Designing a minibinder against a Flavobacterium protein

The target is a cysteine-rich secretory protein family protein from Flavobacterium.

Target sequence: MKSVAIIVLFLLGFQQEVEVTKLDSNLFDKINAIRIENKCAVLIRDKNLDQAAENQAKYIANKEVLDHVQKENSRTKELVDRVKVFGSNKYVLVAENLLFTSVPKNPIDYAVLTEKMKSLWENSPSHLKNIKNSEYNYTGFGFALNKSKTKIYVVQVFGKK

Starting binder: MTEEERREIEEIKRELRRMLSNPDNLRSRENQRRFSSLLDRLDEILSSSSGSSSSSEEDYFELSSGDYPVKLRRGYYILAMSPFPVYVLD

A model of the two together, with the target as the first chain:
């Protein structure tokens, strides 16, 4: 109980609550700022795309990998399958950006954290291509923590109807 | 921060760069988990030495390999993966 209790309490002291709503609203606004800077129409939030994104975020958080494919799940295997299952059948073009981050050990500054998320995608040519593609009009986001709550997985889905 | 810790940081950085030199390395889930555990170890070292005066030069570094950019700052890291545009037929 001496040393073991101290070690356990120390490890628990580094876990903090992640406010997904703040991640979501901050990141969505920052992604649309990129769209405005590139003279694209802002993306409209679609709850069906949110559901597809959340399904993928939970999968990759559970597996602790960044992978667009759910190897074990034939119904939700590919992005197009997830959009069909969770969304309307009306999307003619879809795309997906993924990332993960460790949970910050200091109190979370959501504006700073989402700025780094945005910048990571913005500075990657293929991810930026999805963000600034004027064919997309709709988007959704999904967020999930891994089991140990040490990592945050983020999925953005883009769509054209 | 000790010299041994600095050497370990540089070794981890080299291995991360080696894995990123071929983006196909990170298509393997096993390699992604290896990559993530190296990032976890790096974060652990940087966090345990954060009270030292040398922590400012270790606060931030960048790795990039096309669609697998990695930024590490004390207390967190971010990895992104290449997207595919997917057509849904009319």
């Amino acid at each position: 109980m001496k040393s073991v209790a101290i070690i356990v309490l120390f490890l628990l002291g580094f876990q903090q609550e992640v406010e997904v709503t703040k991640l979501d609203s901050n990141l969505f606004d920052k992604i649309n700022a990129i769209r405005i800077e590139n003279k694209c129409a802002v993306l409209i939030r679609d709850k069906n795309l949110d559901q597809a994104a959340e399904n993928q975020a939970k999968y990759i958080a559970n597996k602790e990998v960044l992978d667009h494919v759910q190897k074990e799940n034939s119904r939700t295997k590919e992005l197009v399958d997830r959009v069909k299952v969770f969304g309307s059948n009306k999307y003619v073009l879809v795309a997906e950006n993924l990332l993960f981050t460790s949970v910050p050990k200091n109190p979370i500054d959501y504006a700073v954290l989402t700025e780094k998320m945005k910048s990571l995608w913005e500075n990657s040519p293929s991810h930026l291509k999805n963000i600034k593609n004027s064919e997309y009009n709709y988007t959704g986001f999904g967020f999930a923590l891994n089991k140990s709550k040490t990592k945050i997985y983020v999925v953005q889905v883009f769509g054209k109807k | 921060m000790t010299e041994e810790e600095r050497r370990e940081i540089e070794e981890i950085k080299r291995e991360l760069r080696r894995m990123l030199s071929n983006p196909d390395n990170l298509r393997s889930r096993e390699n992604q988990r290896r990559f993530s555990s190296l990032l976890d170890r790096l974060d652990e070292i940087l966090s345990s030495s954060s009270g030292s005066s040398s922590s400012s030069e270790e606060d931030y570094f960048e790795l990039s390999s096309g669609d697998y950019p990695v930024k590490l700052r004390r207390g967190y890291y971010i990895l992104a993966m290449s997207p595919f545009p997917v057509y849904v037929l009319d």

All structures and binding effects here are computed rather than measured, and may be mistaken.

1. In the L79->K/P83->L/Y87->F variant, predicted recognition of the target is poorer than in the starting design. Binder L79 originally rests against target L66 and F100, binder P83 meets target S126, H127 and N130, and binder Y87 makes only glancing contact. The variant cannot be placed reliably on the target. A charge on a nonpolar patch is a plausible cost, though no change is isolated. The start remains the incumbent, the best design so far, on which the next variant is built.

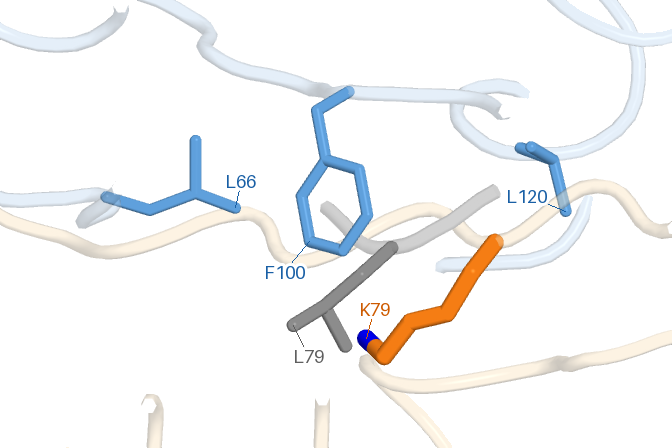
Binder L79->K beside target L66, F100 and L120, with the old side chain gray, the new one orange and target residues blue. Each close-up shows one of several predicted models, with close polar atoms joined by dashes; the text follows the consensus of the predictions, so the two can differ.

2. In the I78->W/F84->Y/Y87->L variant, the binder's modelled hold on the target is weaker. Binder I78 nestles among target L99, T101, K116 and L120, whereas binder F84 and Y87 only graze the surface. No dependable pose emerges after the changes. Tryptophan may be too bulky for the isoleucine's site, but the other substitutions could contribute. The incumbent stays.

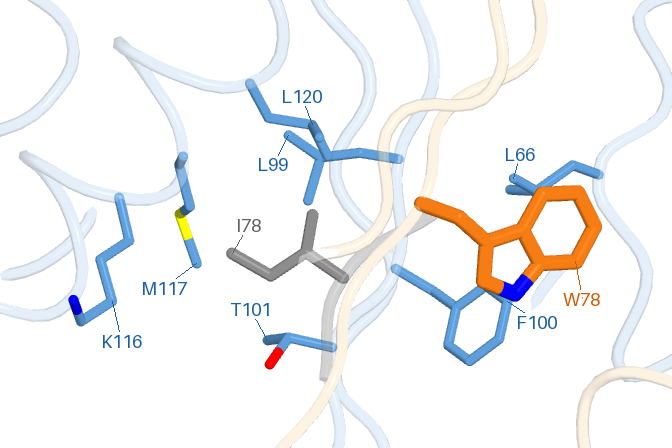
Binder I78->W, laid onto the earlier pose, with target L99, T101, K116 and L120.

3. With Y76->D, the binder is predicted to bind the target more loosely. Binder Y76, in strand 3, lies against target S102, P104 and K116 and hydrogen-bonds to that lysine. With aspartate, the binding geometry becomes uncertain. A nearby positive charge apparently does not make a short acid a substitute for a broad ring, and the tyrosine is retained.

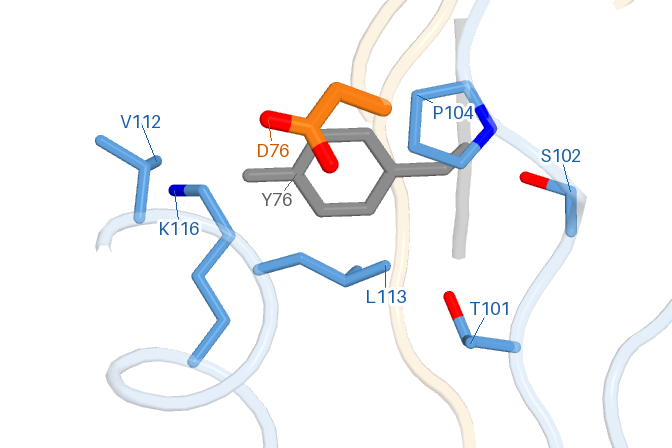
Binder Y76->D near target S102, P104, L113 and K116.

4. The bottom line on L79->F is improved predicted binding. Like the leucine, binder F79 contacts target L66 and F100, and its backbone pairs with that of F100. Elsewhere, binder D67 engages target S126 more fully and binder K71 reaches target L120. The larger aromatic side chain probably covers the same nonpolar patch better while preserving the strand pairing. This variant becomes the incumbent.

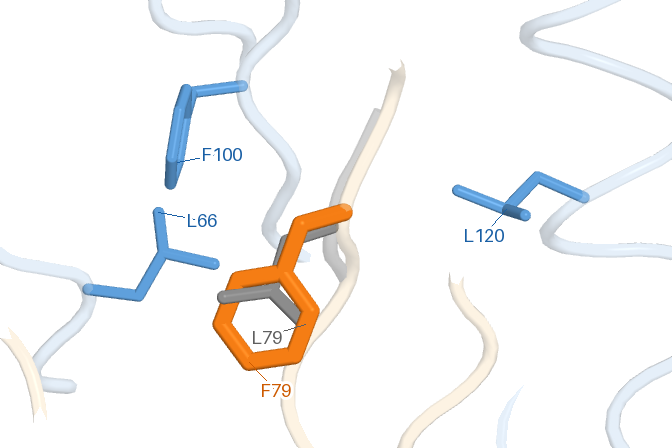
Binder L79->F with target L66, F100 and L120.

5. Binding-wise, the D67->L/I78->G/F84->Q variant is predicted to be severely impaired. Leucine gives up the hydrogen bonds from binder D67 to target S124 and S126, and glycine removes the side chain that lay against target T101, K116 and L120. Binder Q84 still meets target H68 and adds target E96. Lost packing, lost hydrogen bonds and a more flexible strand could all contribute. None of the changes is kept.

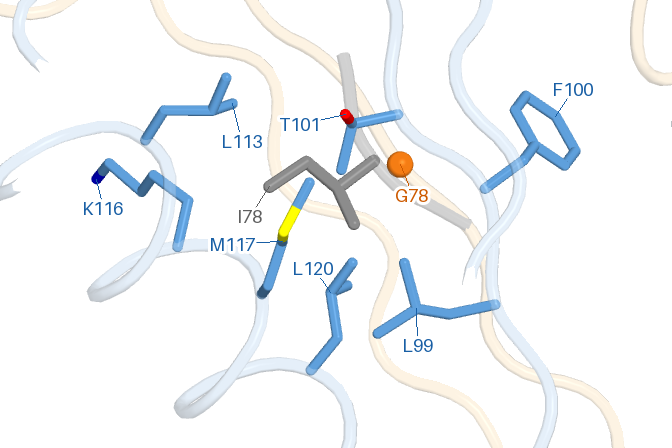
Binder I78->G among target T101, K116, M117 and L120.

6. In the S82->E variant, predicted recognition of the target is intact, about level with the incumbent's. This binder loop position hydrogen-bonds to target H68 through its backbone, which either residue can supply. That probably explains the tolerance, although some packing is gained and lost elsewhere. The incumbent keeps its serine.

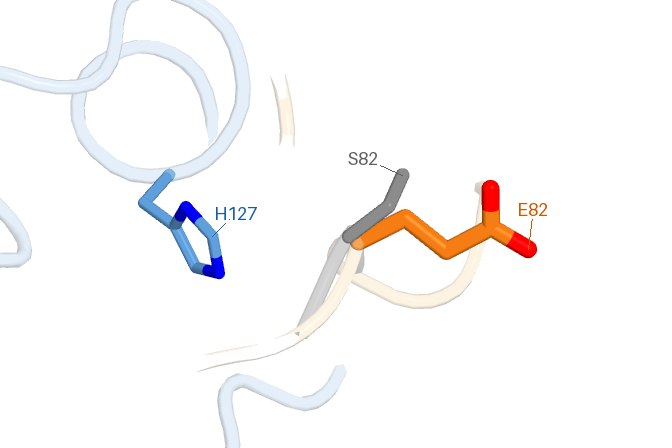
Binder S82->E beside target H127.

7. In the Y77->F variant, the binder's computed hold on the target is weaker. Binder F77 preserves the tyrosine's contacts with target F100 and S102 and its backbone hydrogen bonds, and even reaches target K151. However, binder Y76 loses its packing against target S102 and L113, as does binder D67 against target S126. The missing hydroxyl had no evident bonding partner on the target, so its effect may be indirect. Tyrosine stays.

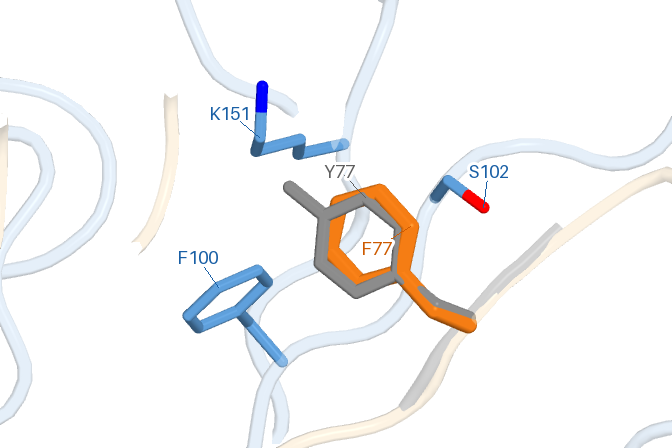
Binder Y77->F with target F100, S102 and K151.

8. With R33->I, the binder is expected to bind the target far more loosely. From helix 3, binder R33 hydrogen-bonds to the backbone of target K63 and leans on target V65; isoleucine makes no lasting contact. Binder R29 also loses its hydrogen bond to target Y59 and its salt bridge to target D67. The long arginine seems to anchor this stretch of helix, and it is retained.

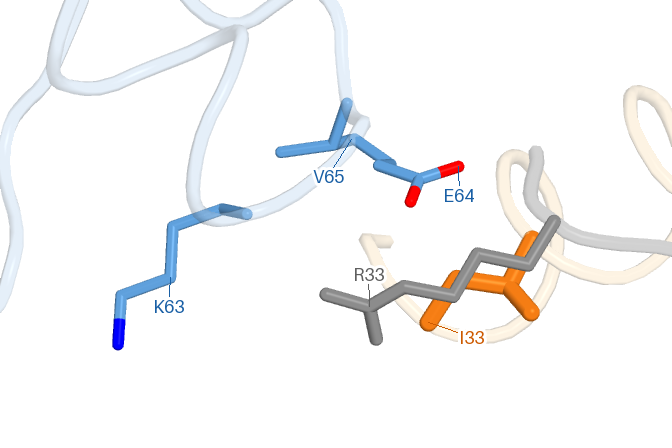
Binder R33->I near target K63, E64 and V65.

9. For K71->V/V86->L/Y87->Q, the bottom line is better predicted binding. Binder V71 touches target L120, as the lysine did. The other two positions, previously marginal, now engage: binder L86 lies against target L93 and Y136, while binder Q87 meets target V80 and pairs backbones with target V94. Better seating of the binder's C-terminal segment may outweigh some contacts lost by binder R29 and D67, though no single change can be credited. All three enter the new incumbent.

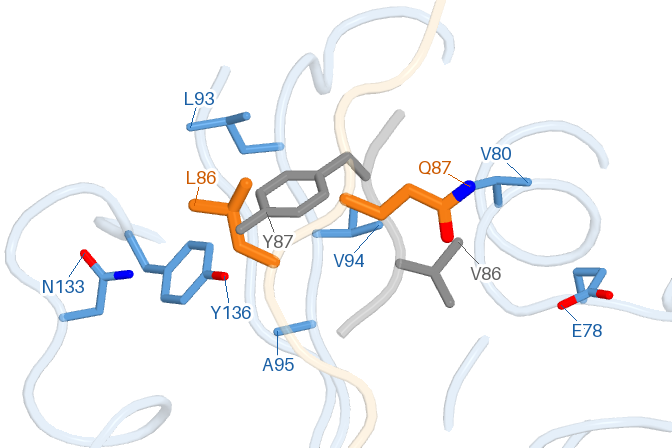
Binder V86->L/Y87->Q with target V80, L93, V94 and Y136.

10. In binding terms, Y76->D on this newer incumbent is predicted to be greatly impaired. The binder's ring had covered target P104 and L113; aspartate instead touches target K105 and bonds through its backbone to target S102. The whole pose shifts, and despite new polar contacts, binder Y77 loses its packing with target F100 and binder R33 its bond to target K63. The ring may therefore help set the binder's orientation. The change is again discarded.

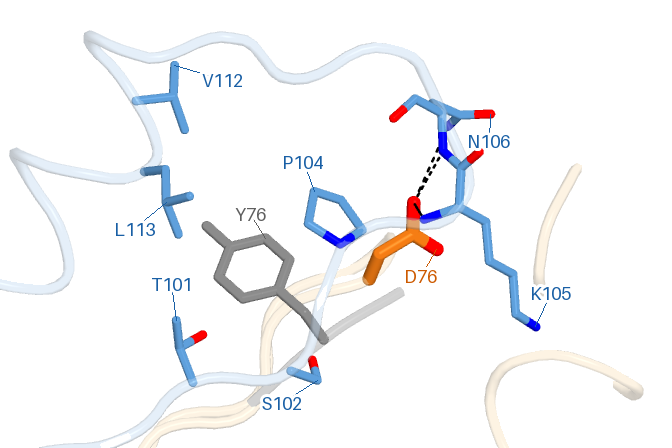
Binder Y76->D with target S102, P104, K105 and L113.

11. In the A80->L variant, modelled recognition of the target is poorer. Binder A80, just past strand 3, contacts target L99, and leucine extends to target L120, W121 and H127 as well. Meanwhile, neighbouring binder M81 loses its packing against target L98. Crowding is a possible explanation: touching more residues need not mean fitting better. Alanine stays.

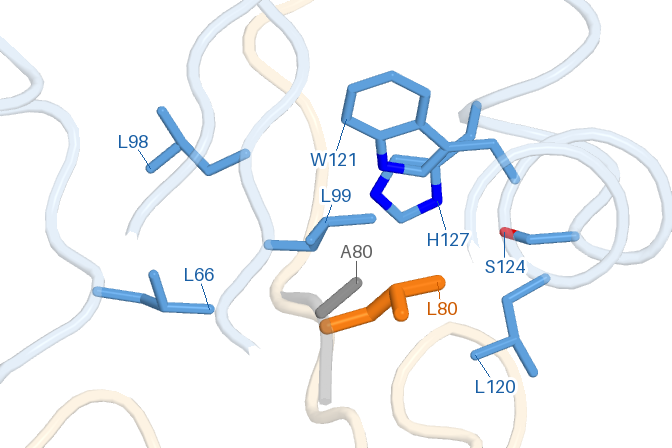
Binder A80->L among target L98, L99, L120, W121 and H127.

12. In the P83->F/P85->E/L89->R variant, the binder's predicted hold is weaker. Binder F83 trades the proline's packing against target S126 and H127 for a backbone bond to target H68, while binder position 85 remains peripheral. Binder L89 had sat among target V80, Y91, V92, L93 and V94, pairing backbones with V92; arginine sustains none of this. A charge likely suits that nonpolar site poorly, although replacing the prolines may also loosen the loop. The incumbent stands.

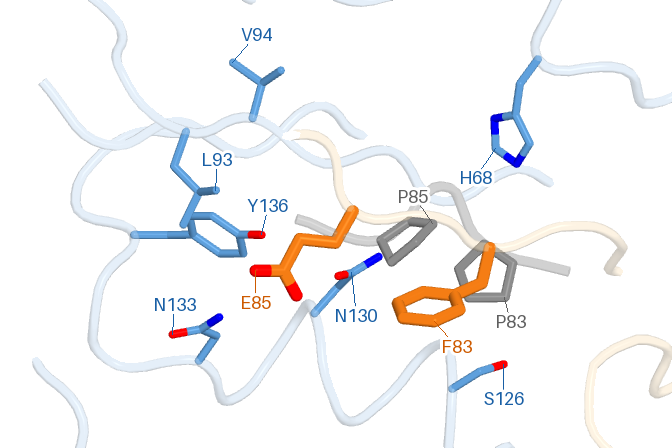
Binder P83->F/P85->E near target H68, V94, S126 and N130.

13. With F79->P, the binder is predicted to bind much more loosely, and it finds no reliable position on the target. Binder F79 had supplied both a ring against target L66 and F100 and a backbone hydrogen bond to F100. Proline lacks an amide hydrogen and tends to distort strands, so it probably compromises both roles. Phenylalanine is retained.

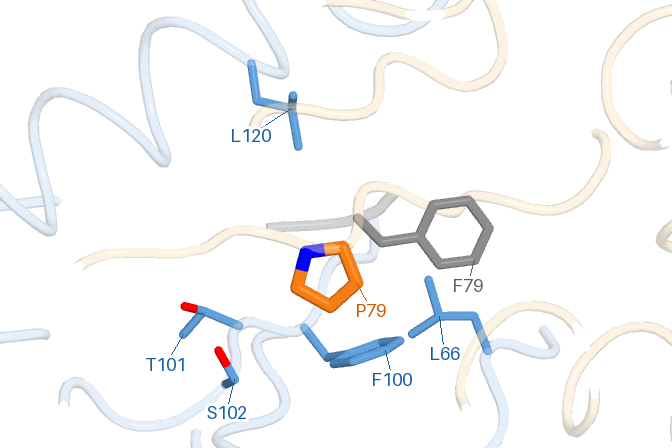
Binder F79->P, superimposed on the earlier pose, with target L66, F100 and T101.

14. The bottom line on P69->L/G75->F/P83->Y is much poorer computed binding. In the incumbent, binder P69 rests on target L120 and H127, binder P83 on target S126 and H127, and binder G75 skims the target loop at V103 to K105. The variant's placement is too uncertain to read contacts from. Replacing glycine and prolines with bulky residues may reshape the binder's loops, but the effects cannot be separated. All three are dropped.

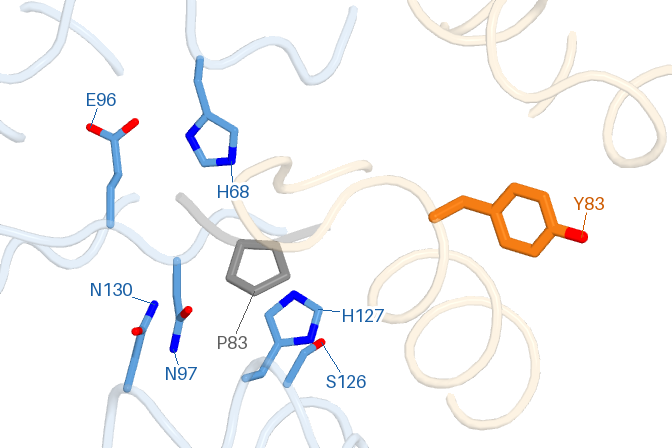
Binder P83->Y, laid onto the earlier pose, near target H68, S126, H127 and N130.

15. Binding-wise, the F79->D variant is modelled as heavily impaired. No trustworthy arrangement of the complex remains. Aspartate removes the binder's ring from target L66 and F100 and offers a charge that is costly to strip of water. Together with the earlier substitutions here, this suggests a need for a hydrophobic, strand-compatible residue. The incumbent is unchanged.

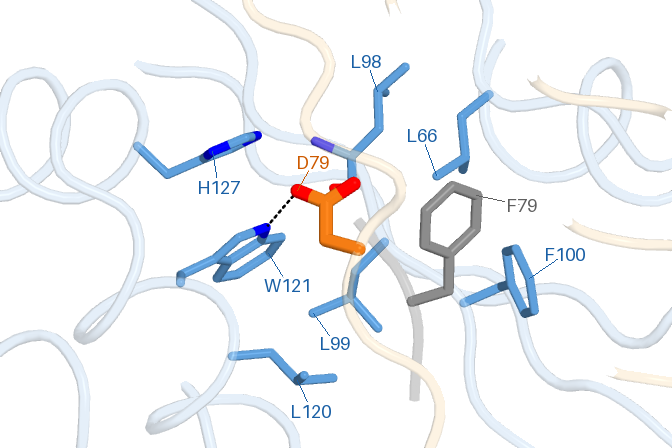
Binder F79->D with target L66, L98, F100 and L120.

16. In the D40->Y variant, predicted recognition of the target is far poorer. Binder D40, in helix 3, forms a salt bridge with target K151; with tyrosine, the binder has no well-defined docking position. Loss of the charge pair, the added bulk or both may be responsible. Aspartate stays.

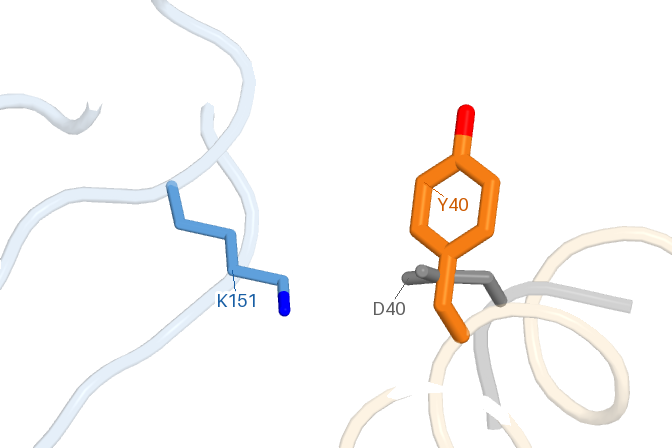
Binder D40->Y beside target K151.

17. In the D40->I/Y76->Q/F79->L variant, the binder's expected hold is much weaker. Binder I40 touches target K151 but cannot form the salt bridge, and binder Q76 only brushes target P104 and L113, where the tyrosine sat firmly. Binder L79 keeps the same partners, target L66 and F100, but undoes an earlier gain. Each change plausibly costs something, and none is carried forward.

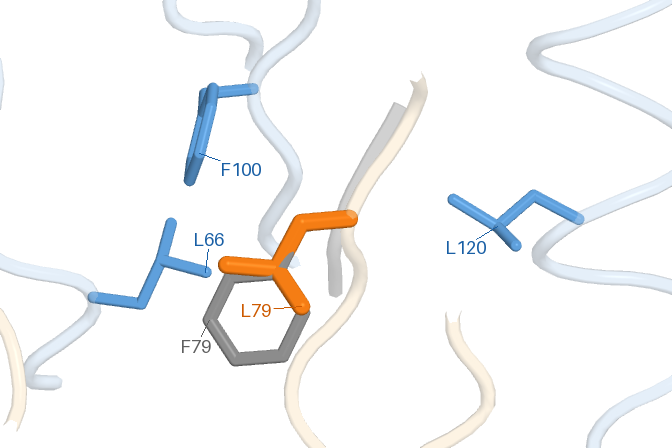
Binder F79->L with target L66, F100 and L120.

18. With V88->R, the binder is predicted to bind the target more tightly. Both valine and arginine at this C-terminal position lie against target L93, so the contacts do not explain the gain. Arginine's aliphatic stem may preserve the packing while its charged tip faces water. This variant becomes the incumbent.

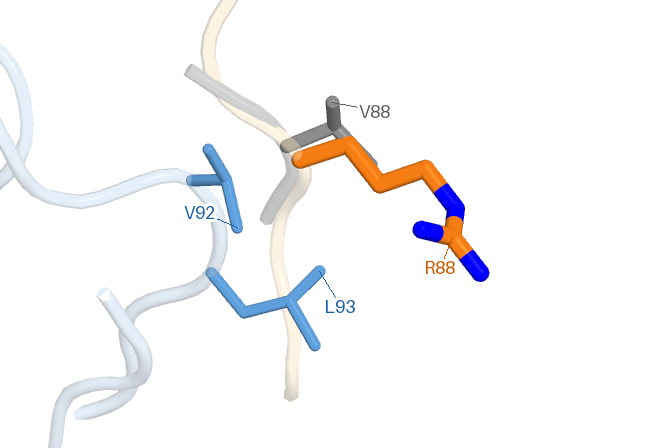
Binder V88->R beside target V92 and L93.

The best design overall is variant 18, which carries K71->V/L79->F/V86->L/Y87->Q/V88->R. It is predicted to bind far better than the start, with a confidently modelled interface.

Final binder: MTEEERREIEEIKRELRRMLSNPDNLRSRENQRRFSSLLDRLDEILSSSSGSSSSSEEDYFELSSGDYPVVLRRGYYIFAMSPFPLQRLD

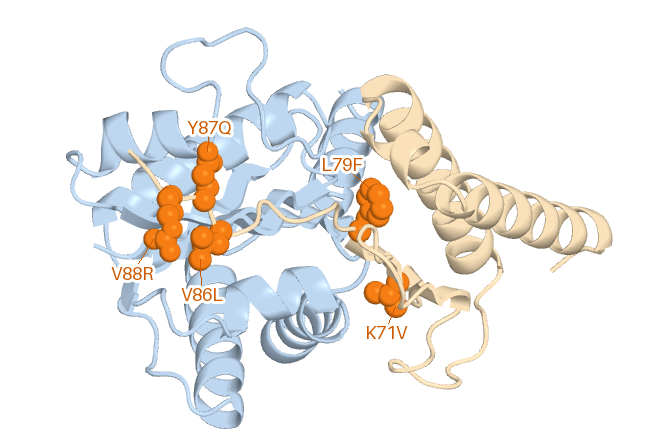
The final complex, with the target pale blue, the binder pale orange and side chains that differ from the start as orange spheres.

What does this target want from a binder? The predictions favor a central strand, binder positions 76 to 79, whose backbone pairs with target F100 and S102. They prefer tyrosine at 76 over target P104 and L113, tyrosine rather than phenylalanine at 77, and phenylalanine at 79 against target L66 and F100. Isoleucine appears to suit binder position 78, though its replacements come only alongside other changes, and a small alanine is preferred to leucine at 80.

On binder helix 3, the predictions favor charged anchors: arginine at 33 reaching the backbone of target K63, and aspartate at 40 facing target K151. Binder R29 also pairs with target D67, but is never varied. At the binder's C-terminus, they favor backbone pairing with target V92 and V94, with leucines at 86 and 89, glutamine at 87 and arginine at 88; of these, only the arginine is tested alone. Binder position 82, which bonds through its backbone, accepts serine or glutamate.

The predictions argue against charge or proline at binder position 79, aspartate at 76, and nonpolar or aromatic replacements for the helix anchors. With less certainty, because the changes come in groups, they also discourage charge at binder position 89 and bulky replacements for binder P69, G75 and P83.